Engineer: The target is an ASCH domain-containing protein from Bacillales.

Target sequence: MDNQKTLNELSPKTGPIERLVVRPQDIENVINGTRTVVRRNGRYADVGEIFTLSNKKFVINRVYSMTLGSLTDEDVLQDGFSTVEDYKKAVLSSHHGMTWNPETVVWVHEFSPITQ

Starting minibinder: MLTIKEFIEKYGDDDSPDLEMYLESLAKNPEIVKKMSREDRRRVLRVARKFKRRQRRKVAIDRAAGLEEFVREDERMLRALERLERALERLLRQ

Computed backbone of the complex, before any changes:
């Protein structure tokens, strides 16, 4: 029930589910199970949608928006970081001049493999 | 730490928070853009224009849906991208 009401009030999709997981390293980590979440600047899927990577299927379990400033250690564990501070350091060290904006809104897509 | 070329190759076609934060940081810190090579300014301009087109779509979509809180955030980022674009275009004309 909550998901249906939330979906009716959510921002419309701004990208297709086929573009949710596209970087080679992310594909590898999703396939091997070390990555169970992808964050995008817009909504790319609905709960219950299925995507395929290398003949392996995954179902979207949860879709929601949040700000980067509200990330928790649990959130970044899904990306393979122990703490938000480690995640923030990795982001800030990726390129010169990068600054952390806690007000940035991101769309979180959580998923799991479908066992056959 | 990635070079500008390497960062753009890794993130430049991706609708990701990393790219958004980078572009917004450049918009707020024009001195960084002034220190870039001409070719790096072109790379960033191409990426900024692509991101801006996506951002305009987001504004239009969220506005049509009546989602005022999302529109406000979308427009904040769009204004930053417009400032960055103008700064890069100005520097490339020199």
């Amino acid at each position: 029930m909550d998901n249906q009401k939330t979906l009716n009030e959510l921002s419309p999709k701004t990208g297709p589910i086929e573009r949710l997981v596209v970087r080679p390293q992310d594909i590898e980590n999703v396939i091997n199970g070390t990555r169970t979440v992808v964050r995008r600047n817009g909504r790319y899927a609905d709960v219950g949608e299925i995507f395929t990577l290398s003949n392996k299927k995954f179902v979207i379990n949860r879709v929601y928006s949040m700000t980067l400033g509200s990330l928790t250690d649990e959130d970044v564990l899904q990306d393979g970081f122990s703490t938000v501070e480690d995640y923030k350091k990795a982001v800030l060290s990726s390129h010169h001049g990068m600054t952390w904006n806690p007000e940035t809104v991101v769309w979180v897509h959580e998923f799991s493999p479908i066992t056959q | 730490m990635l070079t500008i070329k390497e960062f753009i190759e890794k993130y430049g076609d991706d609708d990701s928070p990393d790219l958004e934060m980078y572009l917004e940081s450049l918009a707020k810190n024009p001195e960084i853009v002034k220190k870039m090579s001409r070719e790096d300014r072109r790379r960033v301009l191409r990426v900024a224009r692509k991101f801006k087109r996506r951002q305009r779509r987001k504004v239009a979509i969220d506005r049509a849906a009546g989602l005022e809180e999302f529109v406000r955030e979308d427009e904040r980022m769009l204004r930053a991208l417009e400032r960055l674009e103008r700064a890069l275009e100005r520097l490339l004309r020199q």

Analyst: All structures and outcomes here are model predictions, untested by experiment.

Engineer: The first trial changes binder aspartate 15 to asparagine. Asp15 packs against target Asn41 and hydrogen-bonds to it, including backbone to backbone. Gain, loss or neutral?

Analyst: A large predicted loss, with no reliable pose. The shapes are similar, so the charge may matter.

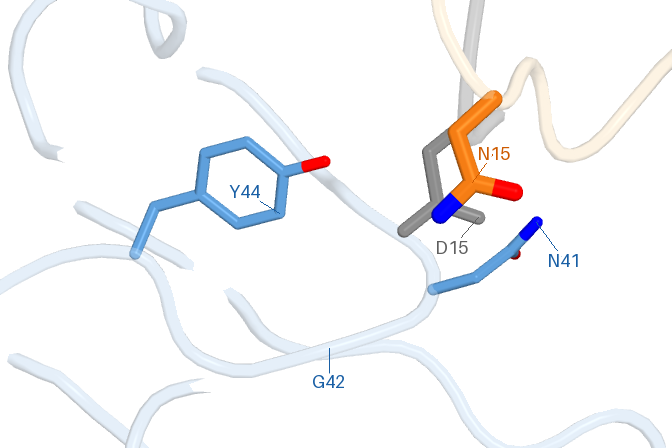
Aspartate 15 to asparagine, overlaid on the earlier pose near target Asn41, with old side chains gray, new ones orange and target residues blue. These views use one predicted model apiece and draw its polar contacts as dashes; the text counts only contacts that most of the models share.

Engineer: Next, isoleucine 4 to valine, methionine 21 to leucine and leucine 67 to lysine. On the target, Ile4 touches His95, Met21 touches Leu68, Val91 and Trp100, and Leu67 touches Ser11. Would you expect these to help?

Analyst: No, they should badly hinder engagement. The binder finds no convincing placement, and no single edit can be blamed.

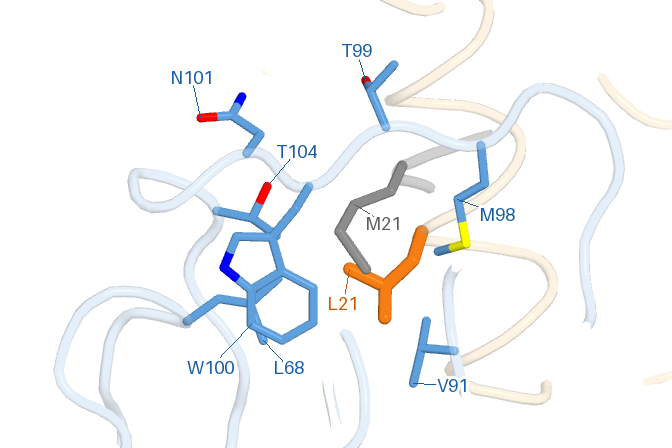
Methionine 21 to leucine near target Leu68, Val91 and Trp100.

Engineer: Would methionine 21 to leucine alone, at that same hydrophobic patch, outcompete the starting design?

Analyst: No, it is predicted to lose heavily, without a settled pose. Branched leucine may fit this arrangement less well than flexible methionine.

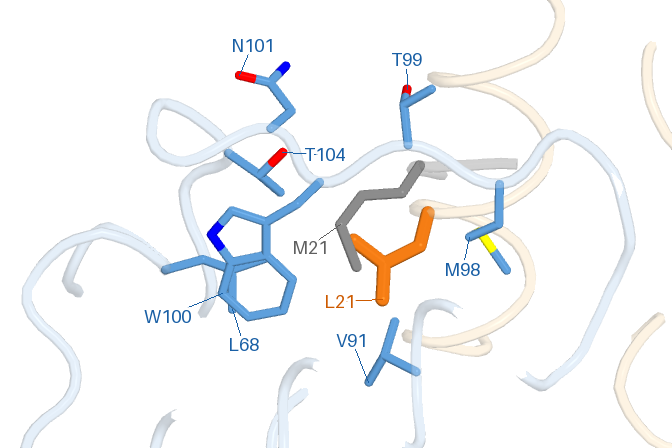
Methionine 21 to leucine, overlaid on the earlier pose near target Leu68, Val91 and Trp100.

Engineer: Now glutamate 20 to histidine, leucine 67 to lysine and glutamate 73 to tyrosine. The old residues touch target Asn41, Ser11 and Val105, respectively. What's the expected outcome?

Analyst: Likely much improved, so this becomes the current lead. His20 keeps the hydrogen bond to target Asn41, and Lys67 adds one to target Asn8's backbone. Tyr73 packs against target Thr104 and Val105, bonding to the latter's backbone. The added contacts may help, but the edits share the credit.

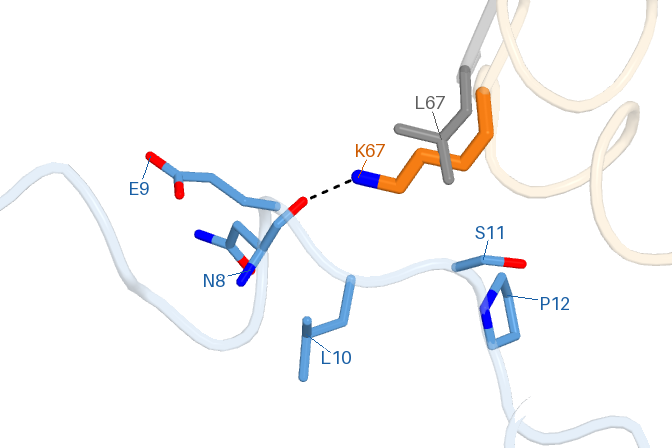
Leucine 67 to lysine near target Asn8 and Ser11.

Engineer: Take phenylalanine 7 to asparagine, serine 16 to glutamate and isoleucine 32 to leucine. On the target, Phe7 contacts Ser94, His95 and Met98, Ser16's backbone bonds to Asn41, and Ile32 grazes Gly97. Does this outperform the current lead?

Analyst: No, it is modelled as far weaker, and the pose moves. Asn7 bonds to target Ser94 and His95, and Leu32 meets target Gly97. Glu16 forms a salt bridge with target Arg40 but nears negative target Asp26. Repulsion or lost aromatic packing could be responsible.

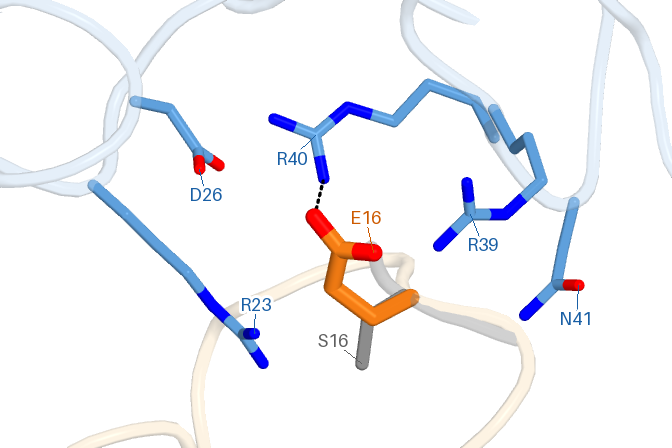
Serine 16 to glutamate near target Asp26, Arg40 and Asn41.

Engineer: Quick check on tyrosine 22 to tryptophan, alanine 65 to leucine and phenylalanine 70 to valine. On the target, Tyr22 contacts His95 and Met98, Ala65 contacts Pro12, and Phe70 contacts Ser11, Ser65 and Trp107. Gain, loss or wash?

Analyst: A large predicted loss, with no dependable pose. The bigger residues may crowd the interface, or valine may leave a gap.

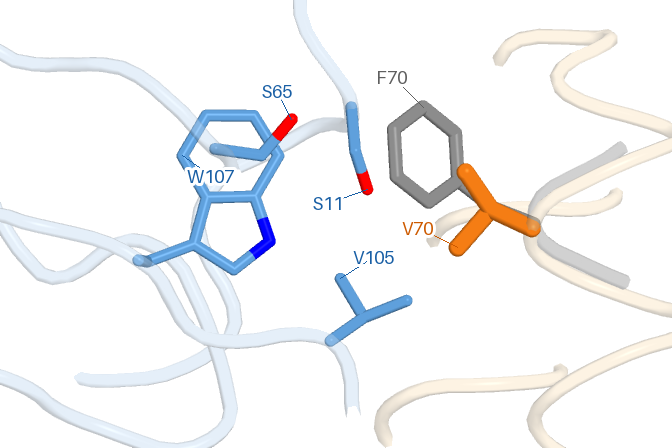
Phenylalanine 70 to valine, overlaid on the earlier pose near target Ser11, Ser65 and Trp107.

Engineer: How would you label phenylalanine 70 to leucine with tyrosine 73 to phenylalanine? Their rings lie against target Trp107 and Val105, respectively.

Analyst: A predicted loss. Leu70 trades its old contacts for target Val105. Phe73 still packs but, lacking a hydroxyl, loses the hydrogen bond to that valine's backbone. Either could be the cost.

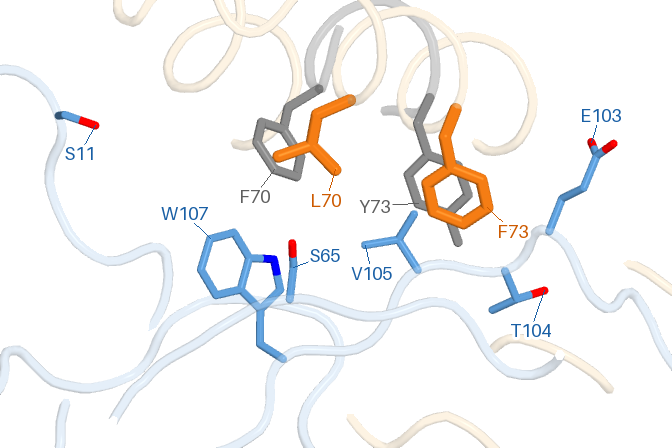
Phenylalanine 70 to leucine and tyrosine 73 to phenylalanine near target Val105 and Trp107.

Engineer: Should isoleucine 4 to asparagine with lysine 10 to alanine help? Ile4 rests on target His95, and Lys10 only brushes target Arg23.

Analyst: Yes, the pair should help, and it joins the current lead. Asn4 hydrogen-bonds to target His95, while Ala10's backbone bonds to target Arg23. A polar partner for histidine may help, as may removing a positive charge beside arginine.

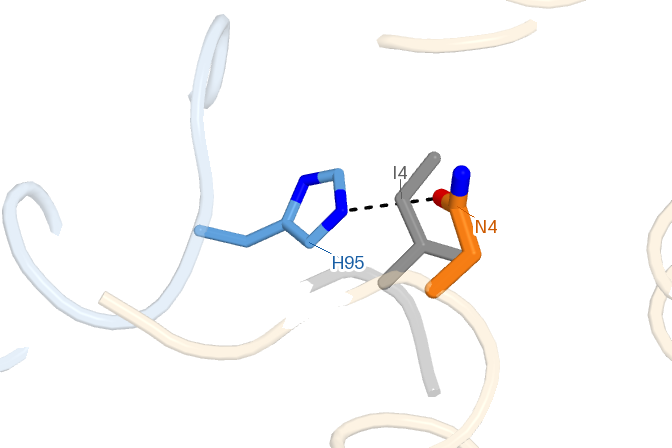
Isoleucine 4 to asparagine beside target His95.

Engineer: Phe7 also rests on target His95. Would phenylalanine 7 to valine outcompete the current lead?

Analyst: No, it would plausibly lose. Val7 makes no lasting contact, and binder Met1 and Leu2 lose contacts along target Ser94 to His96. The ring may steady this end of the binder.

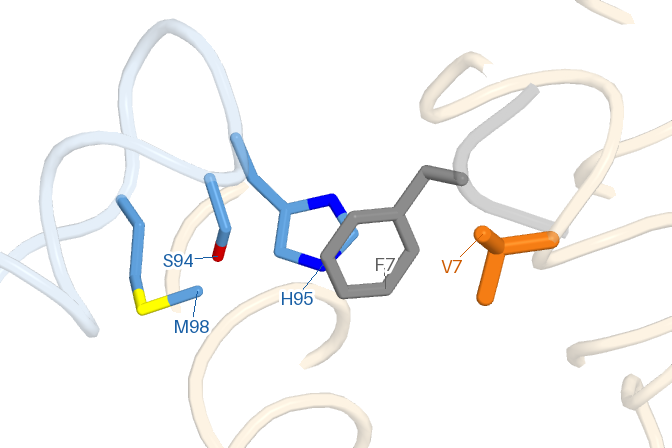
Phenylalanine 7 to valine near target Ser94, His95 and Met98.

Engineer: Give me the expected outcome of asparagine 4 to alanine with arginine 54 to threonine. The old residues hydrogen-bond to target His95 and Tyr44, respectively.

Analyst: Likely severely impaired, with no trustworthy pose. Both shorter side chains probably forfeit those bonds, though their effects can't be separated.

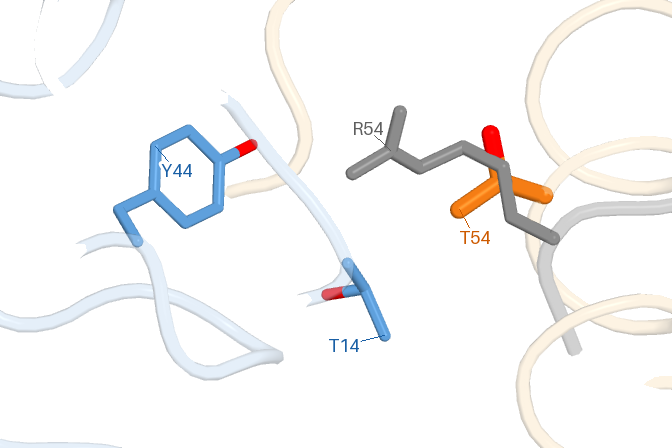
Arginine 54 to threonine near target Thr14 and Tyr44.

Engineer: Consider tyrosine 11 to methionine, aspartate 15 to leucine and methionine 21 to leucine. On the target, Tyr11 touches Arg23, Asp15 bonds to Asn41 and Tyr44, and Met21 touches Leu68 and Trp100. Does this outperform the current lead?

Analyst: No, it is predicted to underperform badly, and its placement is uncertain. Leu15 cannot make side-chain hydrogen bonds, which is one possible cause.

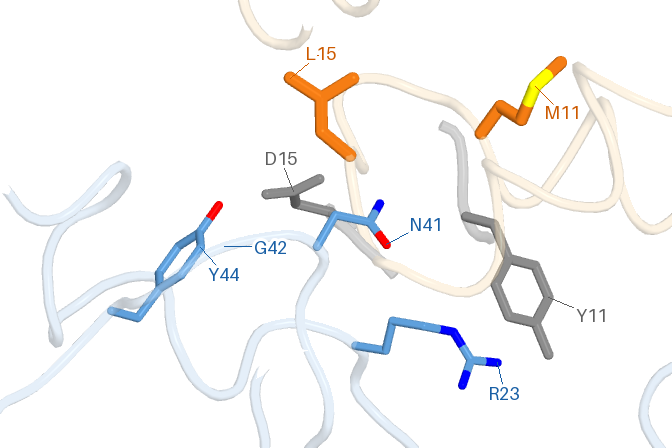
Aspartate 15 to leucine and tyrosine 11 to methionine, overlaid on the earlier pose near target Arg23, Asn41 and Tyr44.

Engineer: Now methionine 21 to leucine alone, where Met21 touches target Leu68 and Trp100. Gain, loss or wash?

Analyst: A large predicted gain, and it is carried forward. Leu21 keeps both contacts and adds target Asn101, while binder His20 moves from target Asn41 to Thr104. This edit fares badly in the starting design, so its fit seems to depend on the intervening edits, though the contacts don't show how. It also points to position 11 or 15 as the previous trial's problem.

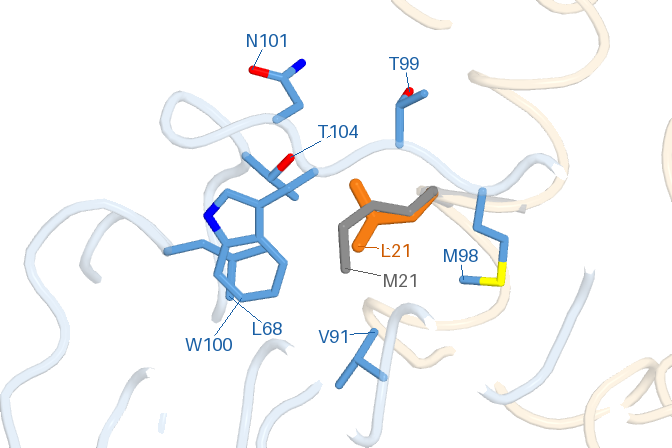
Methionine 21 to leucine near target Leu68, Trp100 and Asn101.

Engineer: Label leucine 2 to serine, alanine 10 to aspartate and serine 25 to methionine. On the target, Leu2 contacts Ser94, Ala10's backbone bonds to Arg23, and Ser25 touches Met98 and bonds to Thr99.

Analyst: A large computed loss, with no clear pose. Replacing Ser25's small hydroxyl with a bulky chain could hurt, but so could the other edits.

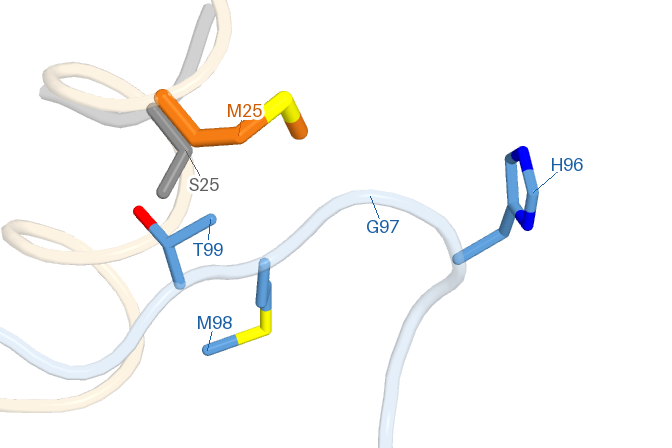
Serine 25 to methionine, overlaid on the earlier pose near target Met98 and Thr99.

Engineer: His20 now packs against target Thr104. Would you expect histidine 20 to asparagine to help?

Analyst: No, it should hinder engagement. Asn20 hydrogen-bonds to target Asn41 instead, and binder Ala10 loses its bond to target Arg23. In this design, ring packing may be worth more than the new bond.

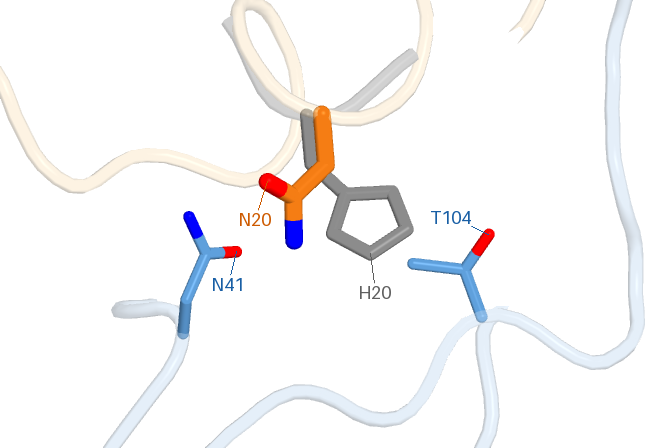
Histidine 20 to asparagine near target Asn41 and Thr104.

Engineer: Next, tyrosine 11 to lysine, aspartate 13 to glutamate and proline 17 to glutamine. On the target, Tyr11 touches Arg23, Asp13 salt-bridges Arg19, and Pro17 touches Arg39 and Val106. Would this outcompete the current lead?

Analyst: No, it is predicted to lose by a wide margin, with no credible pose. Losing the tyrosine ring or proline's rigidity might contribute.

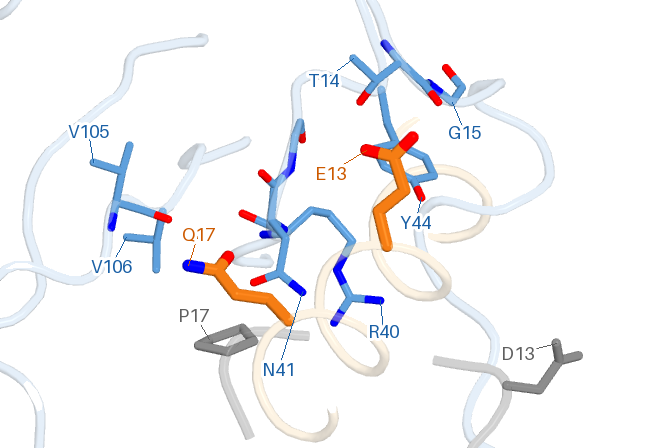
Proline 17 to glutamine and aspartate 13 to glutamate, overlaid on the earlier pose near target Arg40, Asn41 and Val106.

Engineer: What's the expected outcome of tyrosine 11 to glutamate with leucine 21 to histidine? On the target, Tyr11 touches Arg23, and Leu21 touches Leu68, Trp100 and Asn101.

Analyst: Likely much impaired, with the pose unresolved. Polar histidine may suit the hydrophobic patch poorly, and glutamate cannot reproduce a ring's packing.

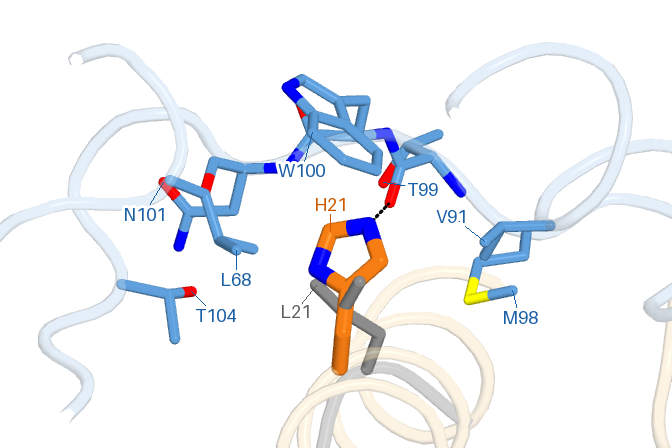
Leucine 21 to histidine near target Leu68, Trp100 and Asn101.

Engineer: Asp62 hydrogen-bonds to target Ser11. Does aspartate 62 to leucine outperform the current lead?

Analyst: No, they are predicted to perform alike, so Asp62 stays. Leu62 packs against target Pro12 and Thr14, perhaps offsetting the lost bond.

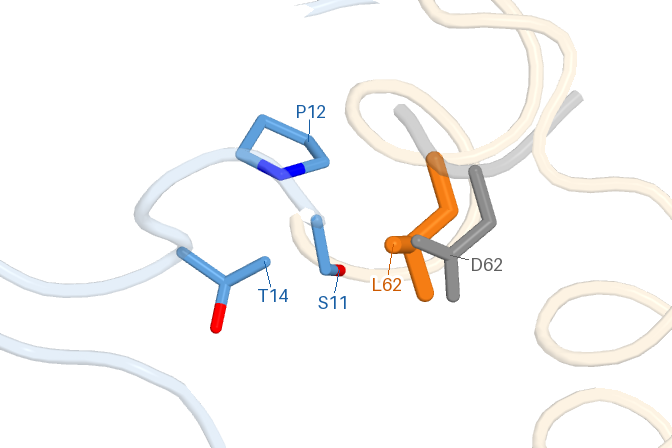
Aspartate 62 to leucine near target Ser11, Pro12 and Thr14.

Engineer: Which design is best overall?

Analyst: The one carrying Asn4, Ala10, His20, Leu21, Lys67 and Tyr73. It has a confidently modelled interface and is predicted to bind far better than the start.

Final sequence: MLTNKEFIEAYGDDDSPDLHLYLESLAKNPEIVKKMSREDRRRVLRVARKFKRRQRRKVAIDRAAGKEEFVRYDERMLRALERLERALERLLRQ

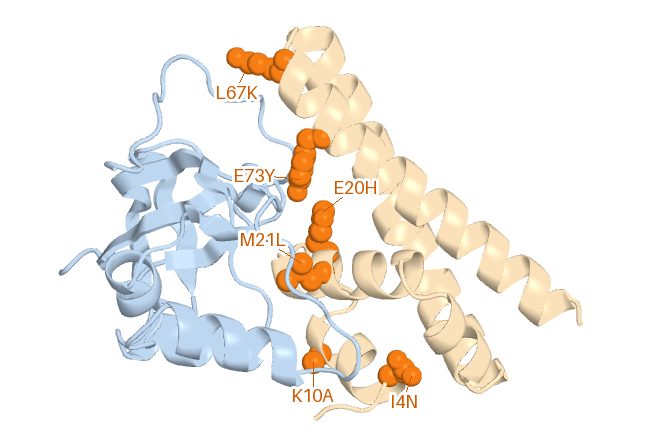
The final complex, with the target pale blue, the binder pale orange and side chains that differ from the start as orange spheres.

Engineer: What does this target want from a binder?

Analyst: Single edits give the clearest evidence. The predictions favor an aromatic ring at binder position 7 against target His95 and Met98, aspartate at 15 by target Asn41 and Tyr44, and histidine at 20 against target Thr104. Position 21 suits a hydrophobic side chain against target Leu68 and Trp100, with leucine favored only alongside the other retained edits. Position 62 accepts aspartate or leucine.

Grouped edits tentatively favor a polar residue at binder position 4 for target His95, alanine at 10 and tyrosine at 11 by target Arg23, and serine at 25 for target Thr99. They also favor lysine at 67 near the backbone of target Asn8 and Glu9, and aromatic rings at 70 and 73 against target Trp107 and Val105.

The predictions discourage shrinking those rings, neutralizing binder Asp15 or making position 21 polar. They also warn against assuming that an edit behaves the same way in every design.